Researcher: The target is an SRPBCC family protein from Mycobacteriales: MGTINVGAELPAAPRDVFDVLRTPATWPHWFTIHDRFVDLPPARLDAGSRMNAKVTLLDISLHVAWEVKSCTESASLTIAGSGPVGVGCEFTYTLTPAESGTMISAEGTFGGPMVRGSLNRALEKNGTIQLTRSLGLLGELAAAVDGRAVGVPES

The starting design is a 79-residue minibinder: SEEEEDELAIRQYAEVDSPQFRAIVRIIAREQGKERLFRDFFRGGRRGRARLFRALPREDRATLRAYVRALRAELRRAR

Where do they meet?

Modeller: Binder helix 2 lies along target L58, D59, I60 and S61 and reaches the target helix carrying S118, L119, A122 and K125. Binder helix 5 covers the target loops around V85 and M114. All structures and outcomes here are computed predictions, untested by experiment.

Researcher: T63, in helix 5, rests against target M114. Does T63->S strengthen or weaken binding?

Modeller: It is predicted to strengthen it, and becomes the incumbent, the design to beat. Serine keeps that contact, hydrogen-bonds to the target's M114 backbone and touches its R116. A smaller side chain probably fits closer to this loop.

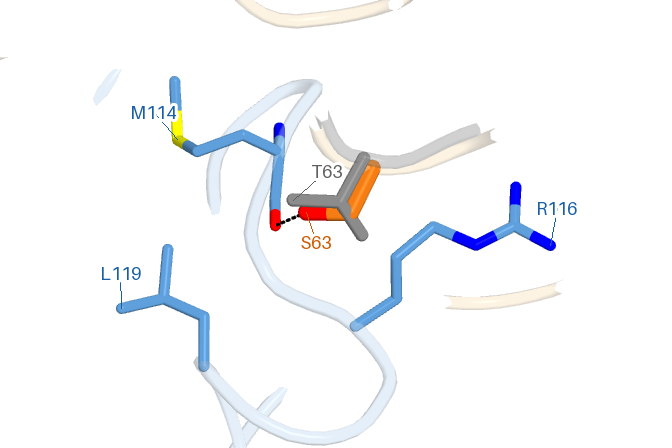
T63->S beside target M114, R116 and L119, with the old side chain gray, the new orange and target residues blue. Only one of the repeated predictions is pictured each time, with dashes for its possible hydrogen bonds; the description keeps to bonds found in a majority of the models.

Researcher: I27, in helix 2, touches target L58, I60 and L119. Does I27->F make the binder stick better?

Modeller: No, predicted binding is far worse. The ring meets target L58 and A122, while binder I28 and E31 lose packing against the target helix. A rigid ring may wedge the surfaces apart.

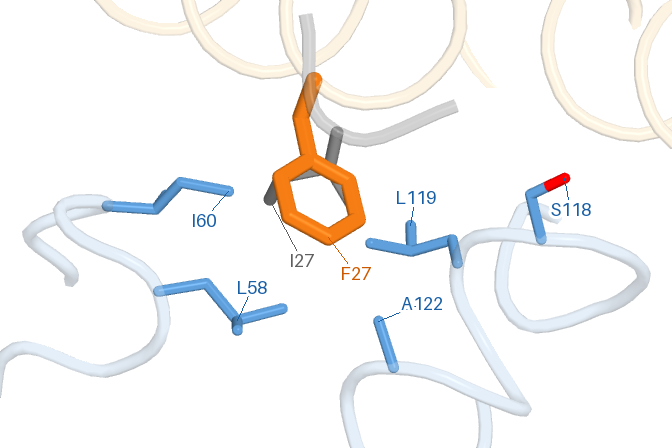
I27->F with target L58, I60, S118, L119 and A122.

Researcher: Y67, in helix 5, lies against target V85 and M114. Is Y67->F tighter or looser?

Modeller: Neither; modelled affinity roughly matches the incumbent, so tyrosine stays. Phenylalanine retains only target M114, suggesting that the hydroxyl adds little.

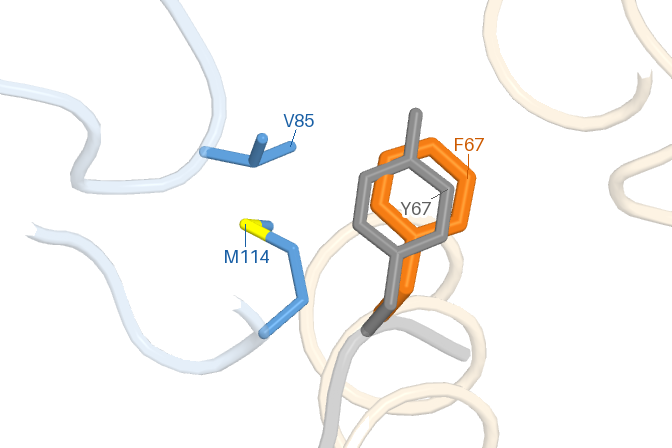
Y67->F with target V85 and M114.

Researcher: L71, a turn further along, touches target V85. Your call on L71->R: keep, cut or indifferent?

Modeller: Keep; predicted binding improves, and R71 joins the incumbent. Arginine still leans on target V85, and binder A23 gains contact with target I60. These contacts don't clearly explain the gain.

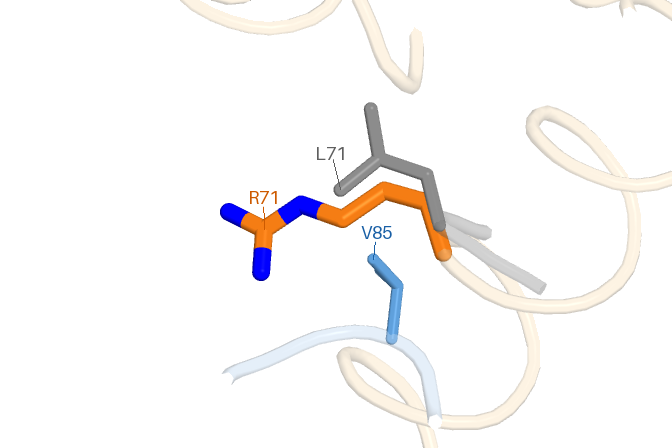
L71->R with target V85.

Researcher: Neighbouring A70 meets target V85 and P113. How would A70->L change the interaction?

Modeller: No real change is expected, so alanine stays. Leucine touches the same pair. Elsewhere, binder I24 trades target L119 for M114, binder A66 also meets M114, and binder E59 pairs with target R116, apparently without net benefit.

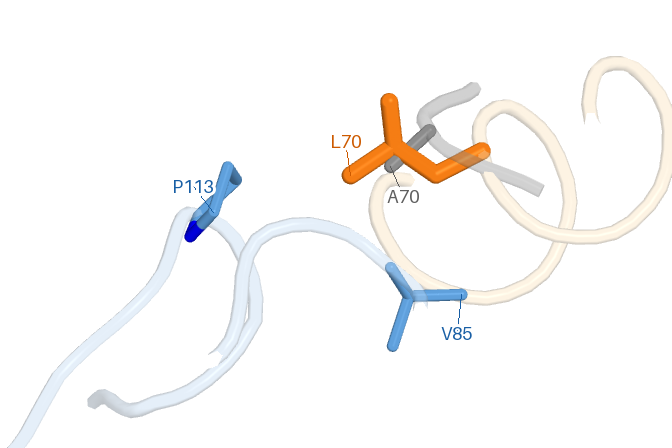
A70->L with target V85 and P113.

Researcher: I24, in helix 2, sits against target I60 and L119. Does I24->V strengthen or weaken binding?

Modeller: Neither; predicted binding holds, as does the incumbent. Valine keeps only target I60, and binder Y67 loses target V85. A shorter hydrophobic side chain seems sufficient.

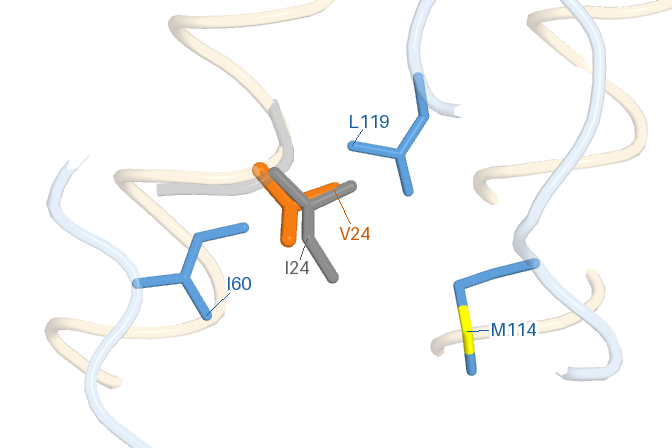
I24->V with target I60, M114 and L119.

Researcher: S63 hydrogen-bonds to target M114 and touches target R116. Does S63->W improve the grip?

Modeller: No, computed binding is much worse. Tryptophan keeps the hydrogen bond and reaches target L119, but binder A23, A66 and Y67 lose target I60, P113 and V85, respectively. Its bulk probably props the interface open.

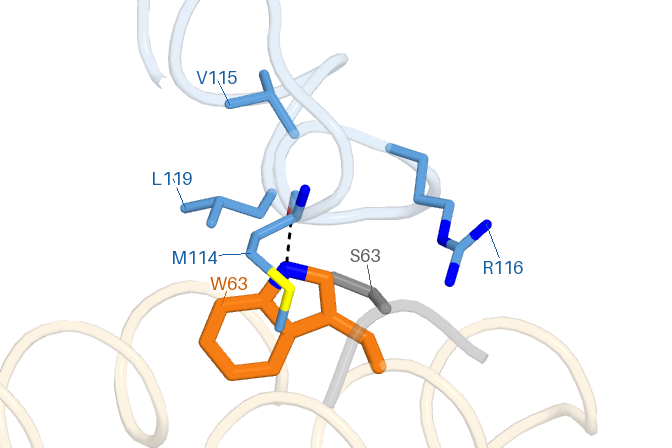
S63->W with target M114, V115, R116 and L119.

Researcher: This round combines I27->V, A62->L and E74->Q. I27 touches target L58, I60 and L119. In helix 5, A62 meets target R116, while E74 lies against target P84 and V85, hydrogen-bonding to the latter's backbone. Tighter or looser?

Modeller: Neither, by prediction, so none is carried forward. V27 and L62 keep their partners, while Q74 only grazes its own. Binder E59 gains a salt bridge to target R116, but binder I24 and I28 lose some packing. Gains and losses may cancel.

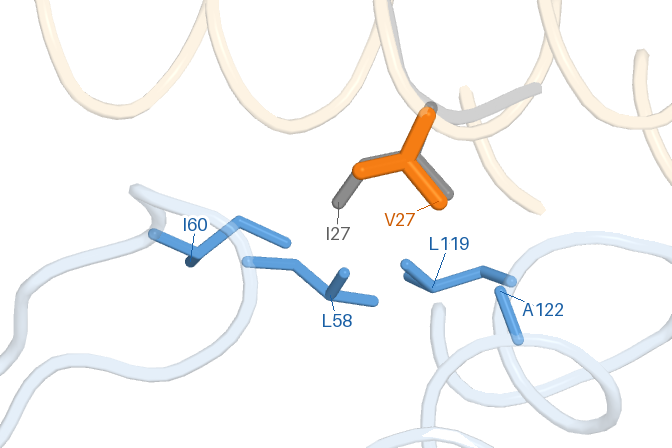
I27->V with target L58, I60, L119 and A122.

Researcher: Back to I24, against target I60 and L119. Keep, cut or indifferent on I24->K?

Modeller: Cut; predicted binding worsens sharply. Lysine touches both, plus target M114, while binder A23 loses target I60. The likely cost is burying a charge among hydrophobic side chains.

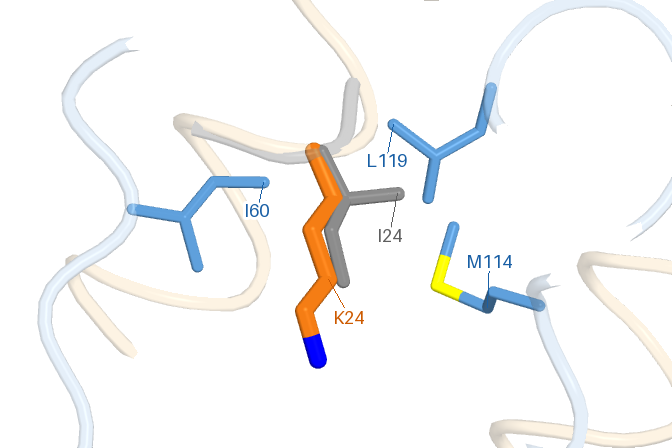
I24->K with target I60, M114 and L119.

Researcher: What would I27->R do, where isoleucine meets target L58, I60 and L119?

Modeller: Binding is expected to stay level, leaving the incumbent in place. Arginine touches target L58 and A122, as phenylalanine does. Binder I24 and I28 lose some packing, but E31 keeps its contacts, perhaps because arginine can bend where a ring cannot.

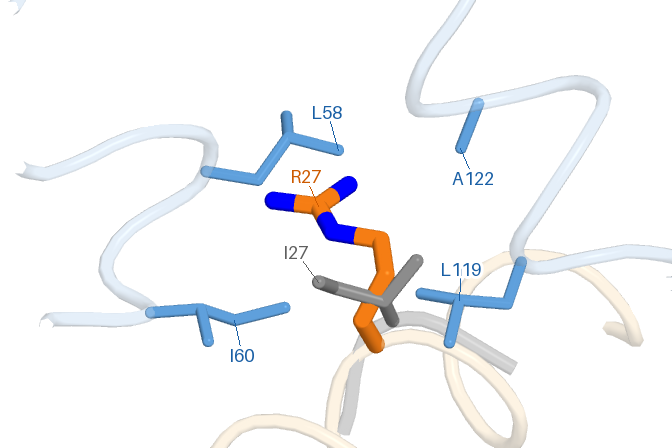
I27->R with target L58, I60, L119 and A122.

Researcher: Q32, in helix 2, hydrogen-bonds to target S118. Does Q32->R strengthen or weaken binding?

Modeller: Neither is predicted, so glutamine stays. Arginine gives up the bond and sits near the similarly positive target R121. The bond seems dispensable, and water may screen the repulsion.

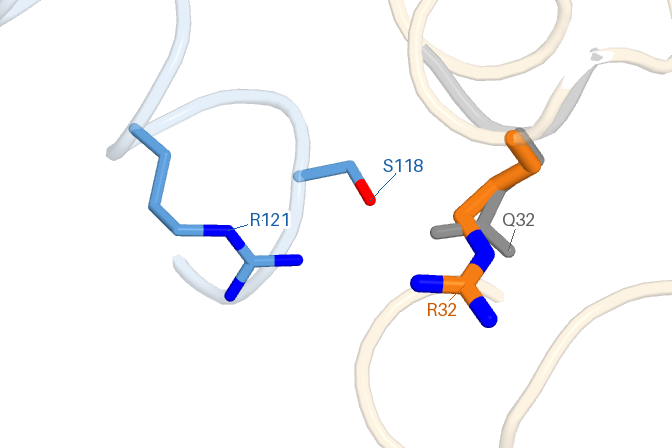
Q32->R with target S118 and R121.

Researcher: I28, on the same helix, contacts target S118 and L119. Does I28->H help it stick?

Modeller: No, modelled binding stays roughly where it is, and isoleucine remains. Histidine keeps both contacts, and binder E59 pairs with target R116. This spot apparently tolerates some polarity.

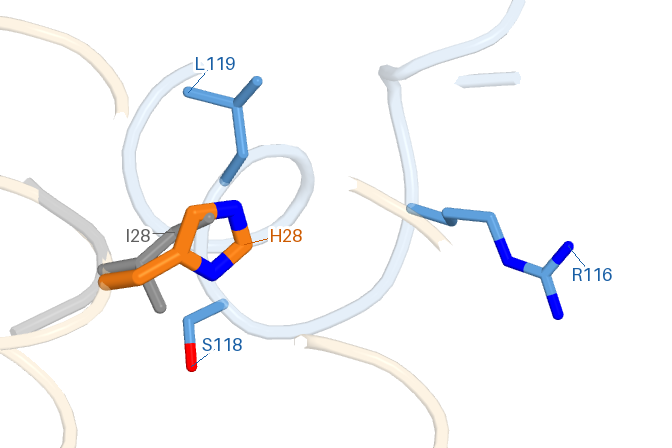
I28->H with target R116, S118 and L119.

Researcher: A62 rests on target R116. Is A62->E tighter or looser than the incumbent?

Modeller: Neither; predicted affinity is similar, so alanine stays. Glutamate forms a salt bridge with that arginine, which may only repay the cost of drawing both charges away from water.

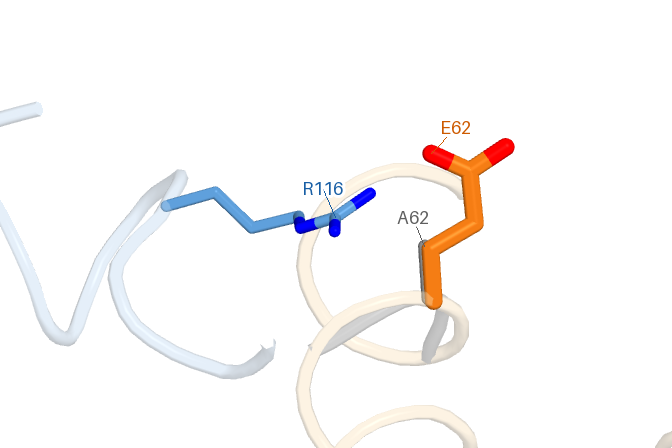
A62->E with target R116.

Researcher: Next come I27->T, F42->L and R79->Q together. I27 touches target L58, I60 and L119; F42 in helix 3 and R79 at the binder's end have no lasting target contact. Keep, cut or indifferent?

Modeller: Keep; computed binding improves, and all three enter the incumbent. T27 retains only target L119, L42 and Q79 still lack stable target contacts, and binder A66 gains target M114. The helices may settle better, but no single substitution can be credited.

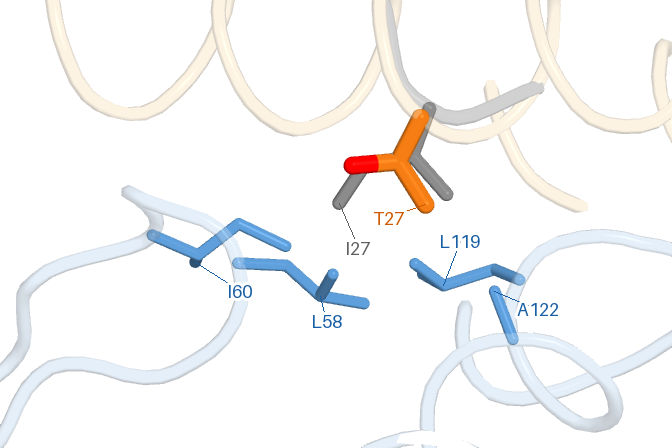
I27->T with target L58, I60, L119 and A122.

Researcher: In this incumbent, A70 touches only target V85. How would A70->L change things now?

Modeller: It is predicted to make little difference, and is not adopted. Leucine adds target P113, but extra hydrophobic surface here again seems unnecessary.

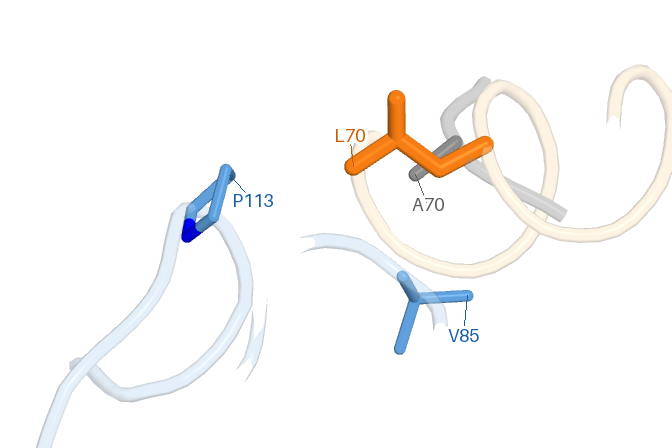
A70->L with target V85 and P113.

Researcher: Binder D60, in helix 5, hydrogen-bonds to both the backbone and side chain of target S118. Does D60->Y strengthen or weaken binding?

Modeller: It is predicted to weaken it greatly. The variant cannot be placed reliably, so its contacts are unknown. Aspartate probably caps the start of the target helix, a job that bulky, uncharged tyrosine suits poorly.

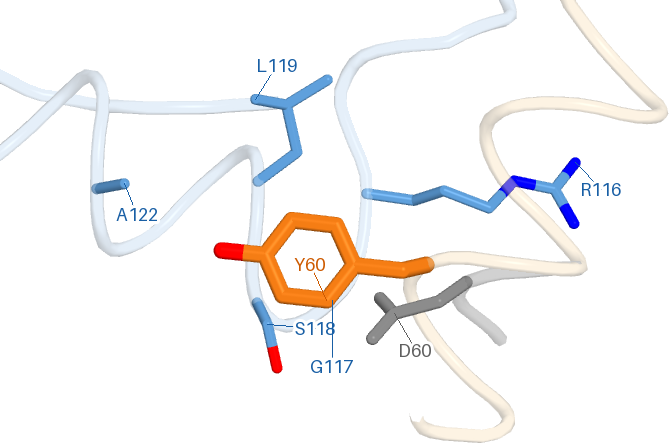
D60->Y with target R116, G117, S118, L119 and A122.

Researcher: S63 still bonds to the target's M114 backbone and touches its R116. Does S63->Y bind better?

Modeller: No, predicted binding is far worse. Tyrosine contacts target M114 and L119 without the hydrogen bond, and binder A66, Y67 and A70 each lose packing. As with tryptophan, crowding is the likely cause.

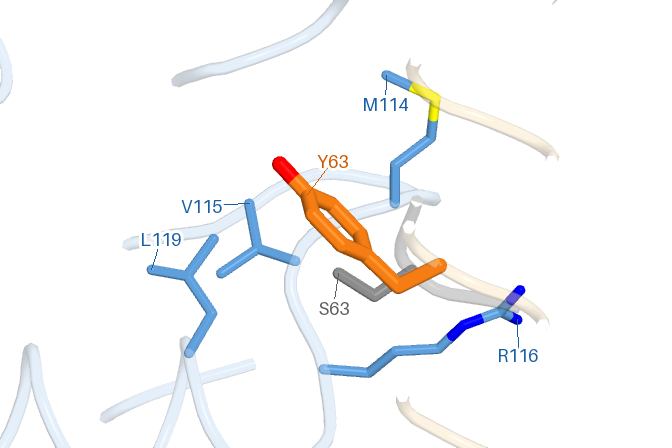
S63->Y with target M114, V115, R116 and L119.

Researcher: And S63->G, replacing that serine beside target M114 and R116: tighter or looser?

Modeller: Neither; modelled affinity is about equal, so serine stays. Glycine only brushes target P113, M114 and R116, and binder A66 loses target M114. Small size therefore seems to matter more than the hydrogen bond.

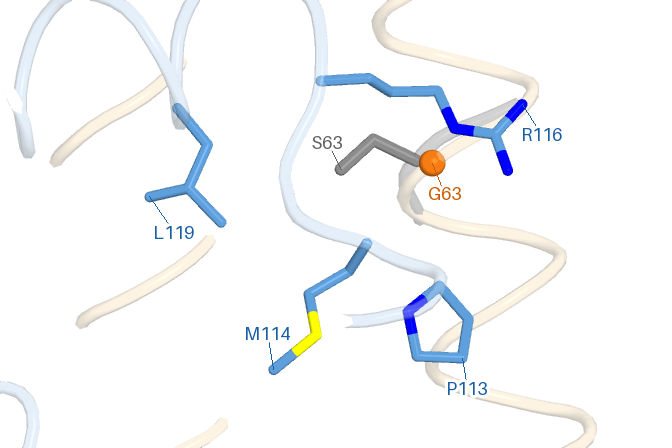
S63->G with target P113, M114, R116 and L119.

Researcher: Consider A23->R, A70->E and A78->R together. A23, in helix 2, touches target D59 and I60. In helix 5, A70 meets target V85, and A78 has no regular partner. Your call?

Modeller: Indifferent; predicted binding is flat, and the incumbent stands. R23 hydrogen-bonds to the target's D59 backbone, E70 touches target V85 and P113, and R78 stays unengaged. Binder E59 and S63 lose target G117 and R116, respectively, possibly offsetting any gain.

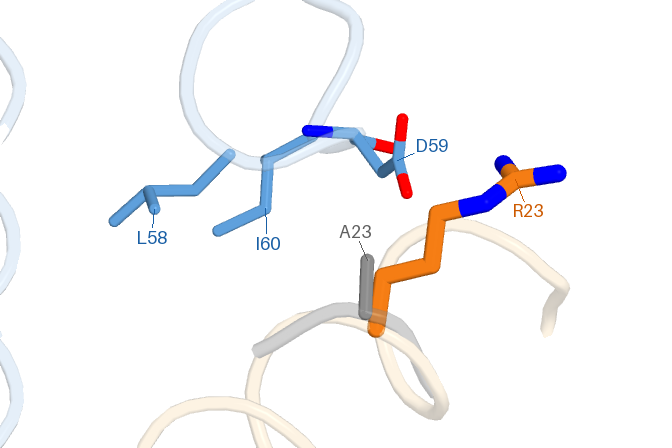
A23->R with target L58, D59 and I60.

Researcher: Which design is best overall?

Modeller: The one carrying I27->T, F42->L, T63->S, L71->R and R79->Q. It is predicted to bind far better than the start, with a confidently modelled interface: SEEEEDELAIRQYAEVDSPQFRAIVRTIAREQGKERLFRDFLRGGRRGRARLFRALPREDRASLRAYVRARRAELRRAQ

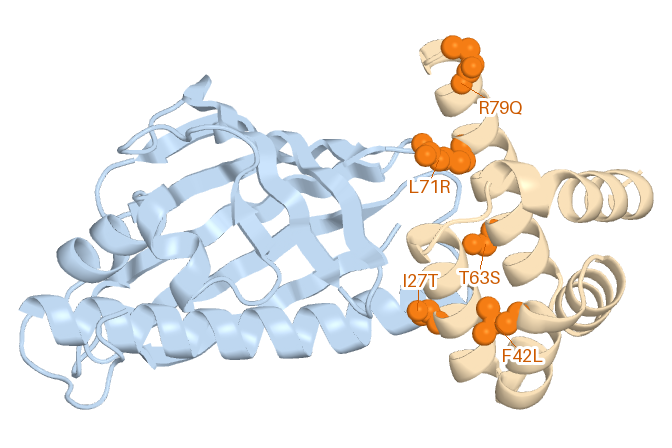
The final complex, with the target pale blue, the binder pale orange and side chains that differ from the start as orange spheres.

Researcher: What does this target want from a binder?

Modeller: On helix 5, the predictions favor aspartate at 60, bonded to target S118, and a very small residue at 63, serine or glycine, beside target M114. Binder A66, Y67, A70, R71 and E74 cover the target loops at P84, V85, P113 and M114, with arginine preferred to leucine at 71.

On helix 2, they favor isoleucine or valine at 24 against target I60. Position 27 accepts varied non-aromatic side chains, though threonine's advantage appears only alongside two other substitutions. Binder Q20, R26 and E31 make polar links to target S61, D59 and K125, respectively, but no round probes their importance.

The predictions argue against aromatic rings at binder positions 27, 60 and 63, and against lysine at 24. Extra bulk at 70 or a salt bridge from 62 adds no clear predicted benefit.